How does a small protein hold on to a surface that is part acidic and part oily? This site, on a DUF3515 domain-containing protein from Frankiaceae, presents a strand edge with carboxylates along and around it, beside a hydrophobic patch on a helix. A binder has to cover the nonpolar surface while giving the polar groups something in return for the water they lose.

The target sequence, which may be a single domain of the protein, is: MAIIGAPAPAGADRASCEALTAALPDSLGDGLDRREVEPPAPTTAAFGSDPVVLTCGASGVAATYRPDSTLSEVDQVAWFTEDVGSQVRYSTPTRTPQVVLTLPADRQAFEVLVALAPAVRAHTRSTTA

The starting design is a 63-residue minibinder: SNSVTVRFPFEDGDTLLPVTLTVDNPRIGDEYEEVVVLDGIPYRIYYYVNKRGLIEVYDVERL

All structures and changes in binding described here are computed, and none has been checked by experiment.

At the start, the binder's first strand pairs with the target's, with backbone hydrogen bonds from binder Thr5 and Arg7 to target Glu73 and Leu71. Binder Asn2, Val4 and Pro26 gather around Phe110 on the target helix, while binder Arg52 reaches target Asp83. Each step makes one or more substitutions in the incumbent, the best design so far.

## Step 1: P26F

Pro26 sits in a binder loop and rests against target Phe110. Replacing it with phenylalanine is predicted to be severely damaging. No reliable bound arrangement emerges, so there are no new contacts to read. The loop may need proline's rigidity, or it may lack room for the larger ring.

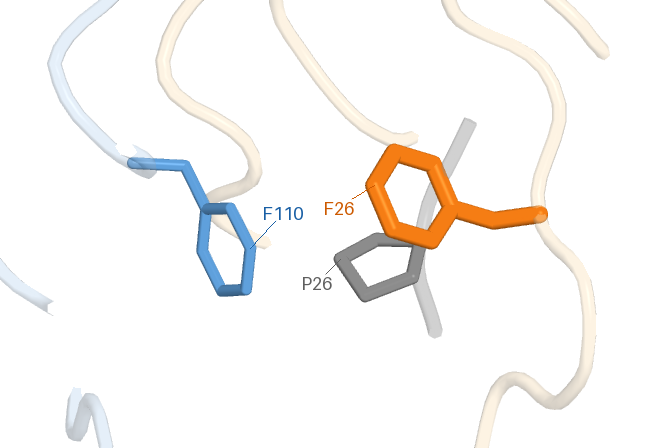
P26F is laid onto the earlier pose beside target Phe110, with the old side chain gray, the new one orange and the target blue. In every panel, a dashed line is a polar contact in that particular model; the discussion ignores those that don't recur across predictions.

## Step 2: R7H and P9H

Both substitutions fall in the binder's first strand, where Arg7 pairs with the backbone of target Leu71 and forms a salt bridge with Glu73, and Pro9 touches target Asp68. The double histidine variant comes out far ahead in the prediction and becomes the incumbent.

His7 keeps the backbone pairing, lies against Leu71 and hydrogen-bonds to Glu73. His9 still touches Asp68 and adds a hydrogen bond to its backbone, and binder Leu16 now meets Asp68 too. Compact hydrogen-bonding rings plausibly suit this edge, and removing a proline may help the strand, but the credit cannot be divided between the substitutions.

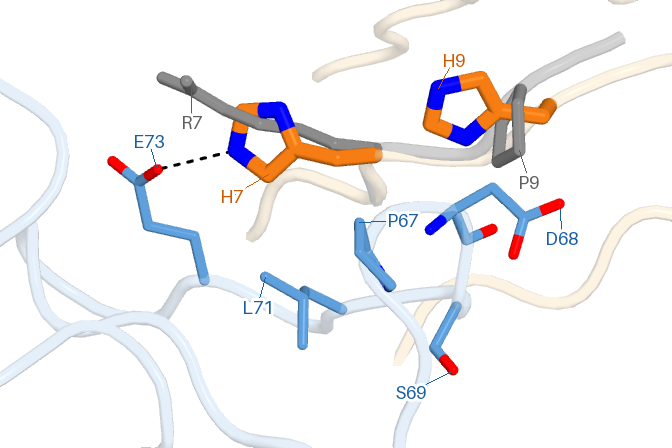
R7H and P9H are shown with target Pro67, Asp68, Ser69, Leu71 and Glu73.

## Step 3: N2W and R52I

Two binder loop residues change together. Asn2 hydrogen-bonds to target Asp75 and touches Phe110 and Val114. Arg52 forms a salt bridge with target Asp83, leans on Val88 and makes backbone hydrogen bonds with Ala109 and Phe110.

The pair is predicted to impair binding sharply, and the variant cannot be placed on the target with confidence. Trading polar side chains for hydrophobic ones near aspartates could be costly at either position.

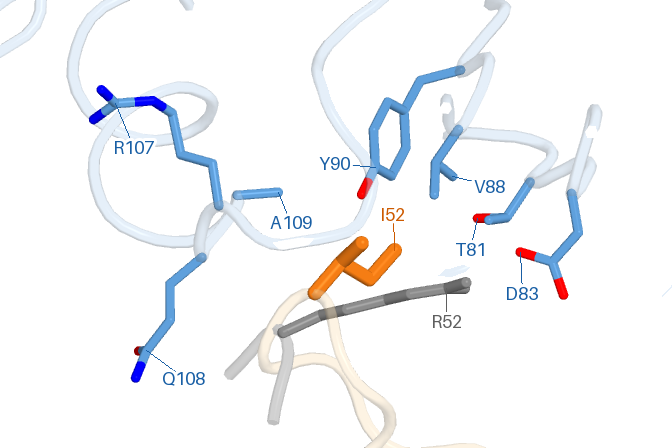
R52I is shown among target residues including Asp83, Val88 and Tyr90.

## Step 4: L54Q

Leu54, in the binder's fifth strand, lies against target Ser72. With glutamine here, the design underperforms badly in silico and yields no dependable model of the complex. The target surface nearby is largely hydrophobic, so a likely explanation is that leucine fits a space that poorly accommodates an amide.

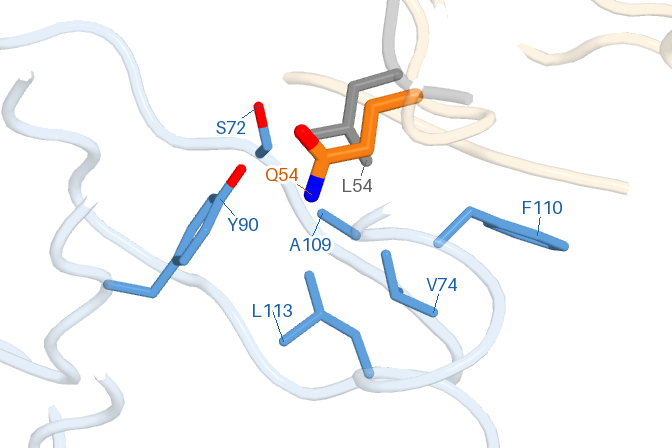
L54Q is laid onto the earlier pose near target Ser72, Val74, Tyr90, Phe110 and Leu113.

## Step 5: R52M

This substitution puts an uncharged chain in place of binder Arg52, whose side chain engages target Asp83 and Val88. It is expected to reduce affinity. Met52 keeps the backbone hydrogen bonds to target Ala109 and Phe110 but loses both the salt bridge and the Val88 contact, which suggests that arginine's charge and reach matter.

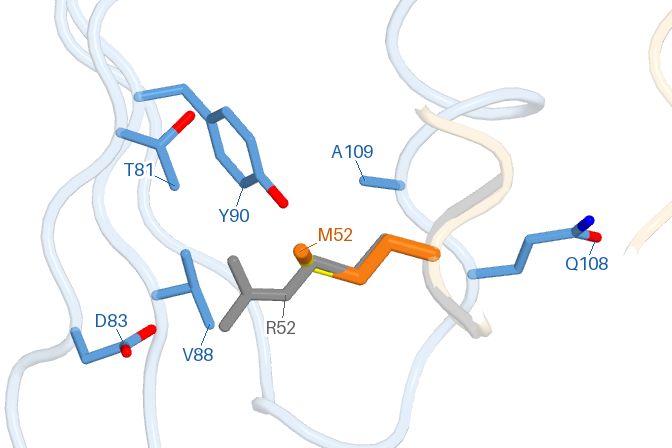
R52M is shown with target Thr81, Asp83, Val88 and Tyr90.

## Step 6: T5D and H7Y

On the binder's first strand, Thr5 pairs with the backbone of target Glu73, while His7 sits against target Leu71 and hydrogen-bonds to Glu73. Changing both leaves the design far behind in the prediction.

The backbone pairing survives, but Asp5 brings a negative charge close to Glu73, and Tyr7 loses histidine's side-chain contacts. Repulsion, the lost contacts or both could be responsible.

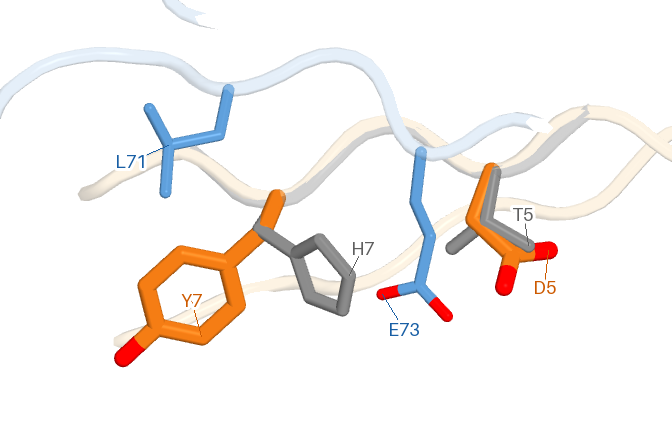
T5D and H7Y are shown with target Leu71 and Glu73.

## Step 7: T5L and G53F

Here binder Thr5, the backbone partner of target Glu73, becomes leucine, and Gly53, which grazes target Phe110 from the binder's fifth strand, becomes phenylalanine. The combination is predicted to be highly damaging. With no trustworthy bound structure, crowding at position 53 is only a guess, and the leucine may share the blame.

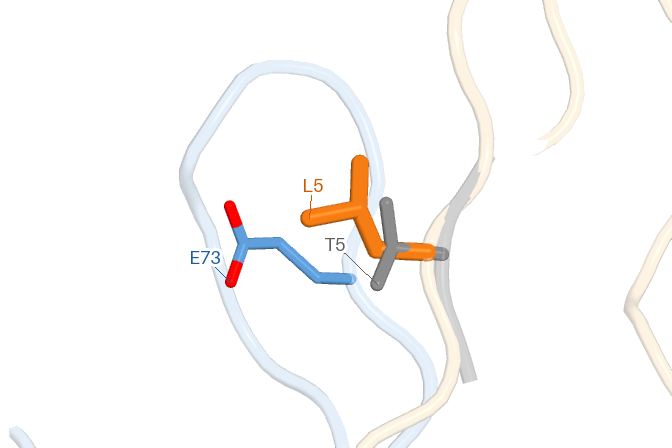
T5L is shown beside target Glu73.

## Step 8: L54Y

Binder Leu54, next to target Ser72, now becomes tyrosine. A large loss of affinity is expected, and the binder's placement is uncertain. Since glutamine also fares poorly, the position seems to call for both leucine's nonpolar character and its moderate size.

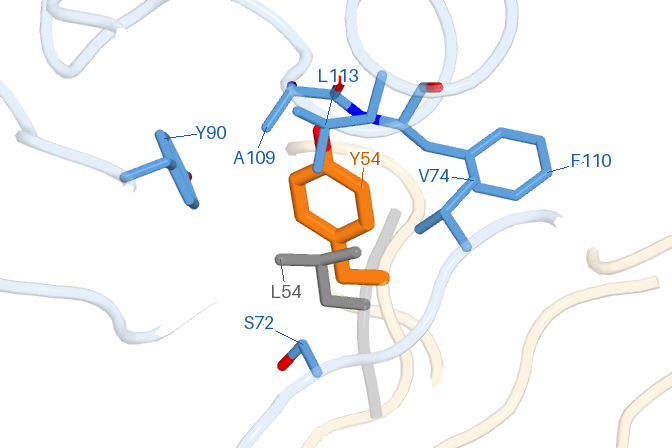
L54Y is laid onto the earlier pose near target Ser72, Val74, Tyr90, Phe110 and Leu113.

## Step 9: G53L

Binder Gly53 has no side chain and only brushes target Phe110. Giving it a leucine side chain is predicted to impair binding.

Leu53 does contact target Ala109 and Phe110, and its backbone hydrogen-bonds to Ser72. New hydrogen bonds also join binder Lys51 to the backbone of target Ala105, and the backbone of binder Arg52 to target Tyr90. However, Arg52 loses its backbone bonds to Ala109 and Phe110, and binder Leu16 leaves target Asp68. The added bulk appears to shift the binder, exchanging existing contacts for less useful ones.

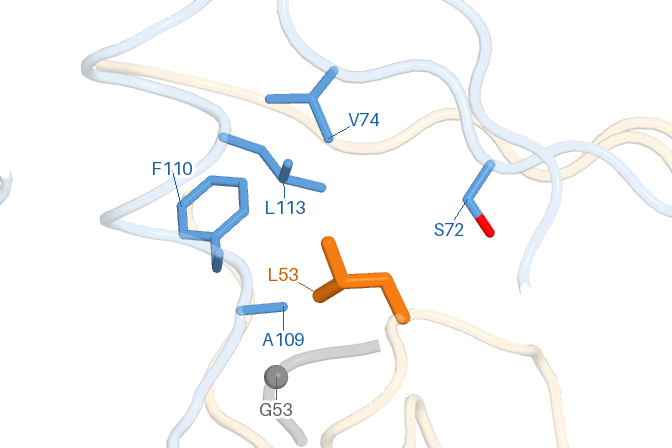
G53L is shown with the old binder laid onto the new pose, near target Ser72, Ala109 and Phe110.

## Step 10: V6L

Val6, in the binder's first strand, scarcely reaches target Thr70 and Leu71. Lengthening it to leucine is predicted to be advantageous, and V6L joins the two histidines in the incumbent.

Leu6 settles against Thr70, and binder Thr5 now rests on target Glu73. The extra carbon probably closes a small gap between the paired strands.

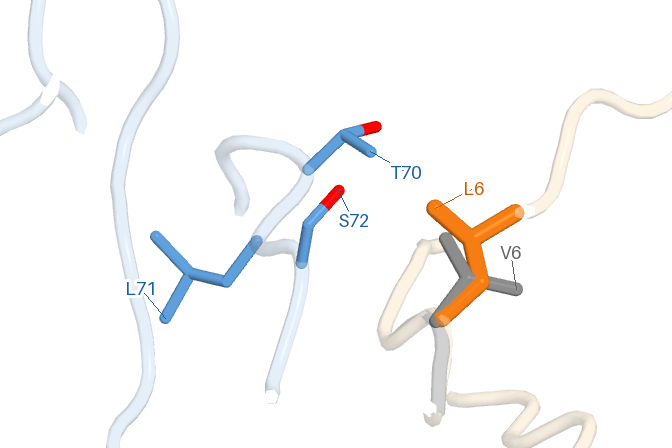
V6L is shown with target Thr70, Leu71 and Ser72.

## Step 11: L16N and R52K

Leu16, in the binder's second strand, touches target Asp68, and binder Arg52 holds the salt bridge to target Asp83. This variant falls far behind the incumbent in the prediction, with no convincing complex. Lysine keeps the charge but may miss arginine's reach and hydrogen-bonding geometry. The loss of leucine's nonpolar surface could equally account for the result.

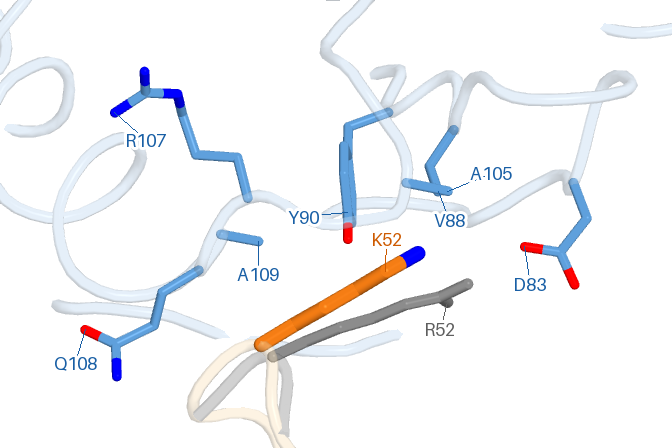
R52K is laid onto the earlier pose near target Asp83, Val88 and Tyr90.

## Step 12: V4A and R52M

Val4 contacts target Phe110 from the binder's first strand, and it is shortened while binder Arg52, the partner of target Asp83 and Val88, again becomes methionine. Together they are expected to reduce affinity greatly.

Met52 keeps only its backbone bonds. Ala4 still touches Phe110, and binder Leu54 switches from target Ser72 to Phe110. R52M alone was less harmful, hinting that valine's bulk helps, although that comparison predates V6L.

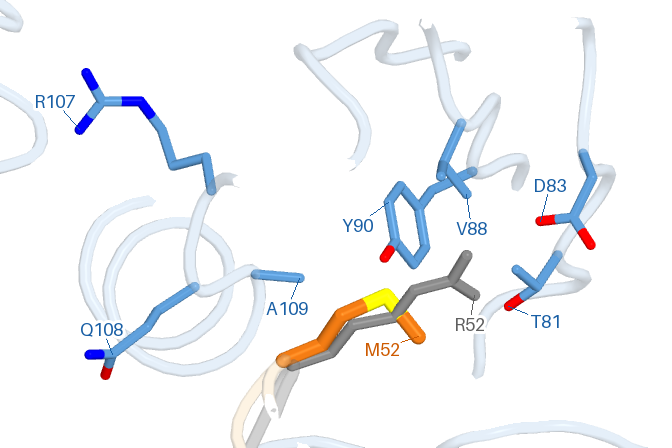
R52M is shown among target residues including Asp83, Val88 and Tyr90.

## Step 13: V4I

Binder Val4, against target Phe110, grows by one carbon. The substitution is predicted to be tolerated, with no clear gain, so the incumbent keeps valine. Ile4 retains Phe110 and also reaches target Val74. There seems to be room here, though the added contact brings no evident benefit.

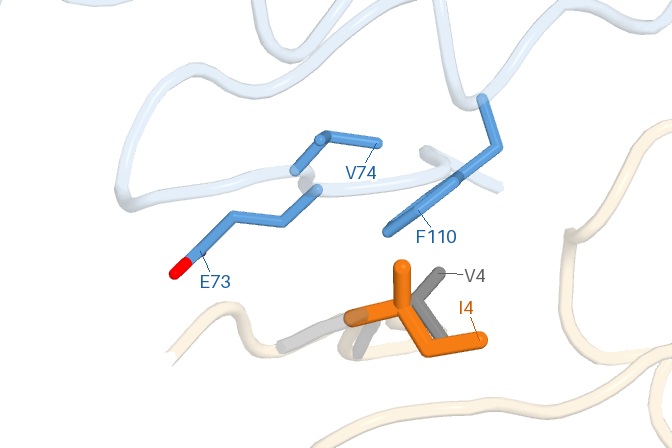
V4I is shown with target Glu73, Val74 and Phe110.

## Step 14: N2R

Binder Asn2 hydrogen-bonds to target Asp75 and lies against Phe110 and Val114. Arginine comes out about level in the prediction and is not carried forward.

Arg2 keeps the hydrophobic contacts but gives up Asp75, forming no salt bridge despite its charge, and binder Thr5 loses its packing against target Glu73. The hydrogen bond from position 2 therefore appears dispensable.

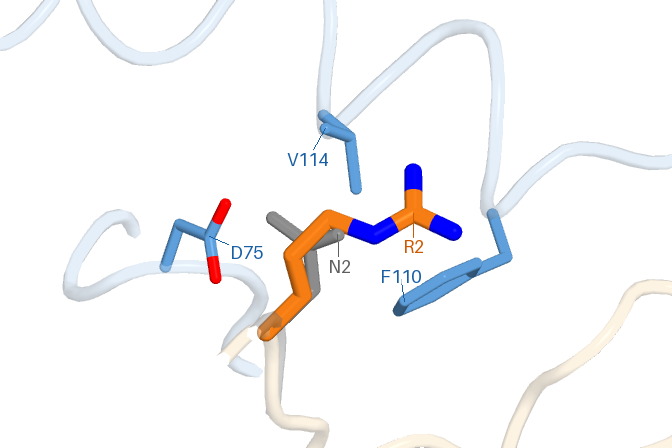
N2R is shown with target Asp75, Phe110 and Val114.

## Step 15: N2Y and H7D

Tyrosine replaces binder Asn2 beside target Asp75, Phe110 and Val114, and aspartate replaces binder His7 beside target Leu71 and Glu73. The variant underperforms by a wide margin in silico, and its binding mode is unresolved. Asp7 might repel Glu73, but the tyrosine's effect cannot be separated out.

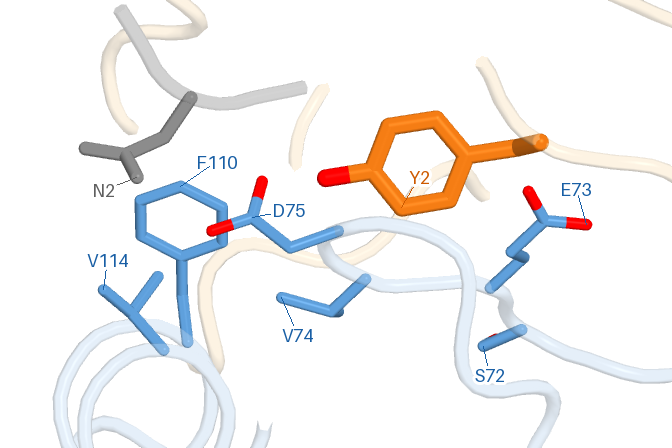
N2Y is laid onto the earlier pose near target Asp75, Phe110 and Val114.

## Step 16: N2M

Binder Asn2, in contact with target Asp75, Phe110 and Val114, changes to methionine alone. This is predicted to impair binding severely, leaving no credible bound structure. The contacts do not explain why, since arginine also forgoes the Asp75 hydrogen bond. The position may simply need a polar end on its side chain.

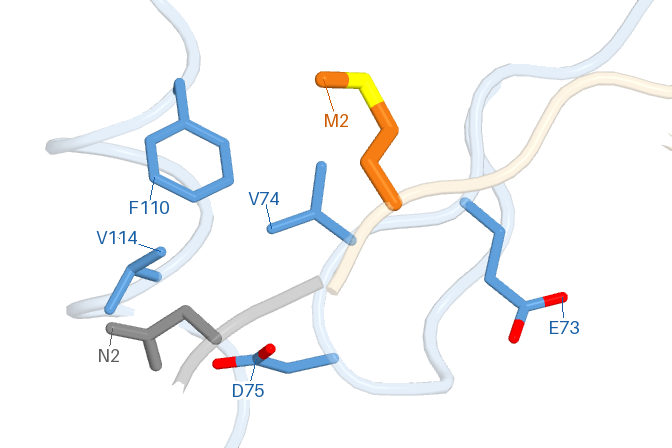
N2M is laid onto the earlier pose near target Asp75, Phe110 and Val114.

## What this target wants

The best design carries R7H, P9H and V6L. It comes out far ahead of the start in the prediction, with a confidently modelled interface.

Its sequence is: SNSVTLHFHFEDGDTLLPVTLTVDNPRIGDEYEEVVVLDGIPYRIYYYVNKRGLIEVYDVERL

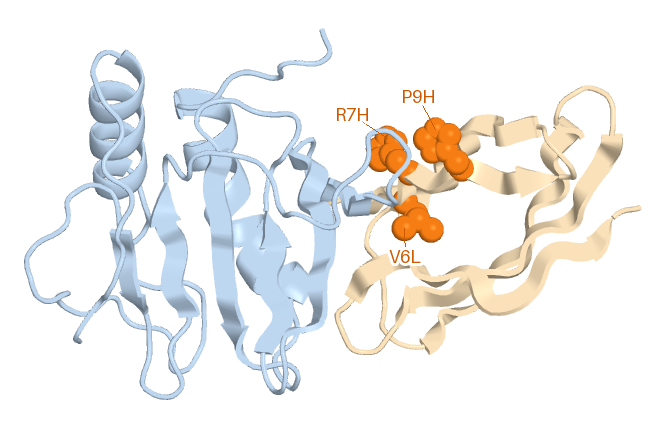
The whole final complex shows the target in pale blue and the binder in pale orange, with side chains that differ from the start as orange spheres.

The predictions favor a binder strand that pairs with the target's edge, here through the backbones of binder Ser3, Thr5 and His7 and target Asp75, Glu73 and Leu71. Along that strand, they favor leucine at position 6 to reach target Thr70, and histidines at 7 and 9, introduced only as a pair, to hydrogen-bond with target Glu73 and the backbone of Asp68.

Around target Phe110, the preferred binder residues are valine or isoleucine at 4, proline at 26, and a polar residue such as asparagine or arginine at 2. Nearby, the models favor Arg52 for its salt bridge to target Asp83, Gly53 to let the backbone approach the helix, and Leu54 as a medium-sized hydrophobic neighbor for target Ser72.

Single substitutions argue against methionine at binder position 2 or 52, phenylalanine at 26, leucine at 53, and glutamine or tyrosine at 54. Paired substitutions suggest, less firmly, keeping acidic side chains away from target Glu73. Added bulk is predicted to help where it closes a gap while leaving the existing backbone hydrogen bonds in place.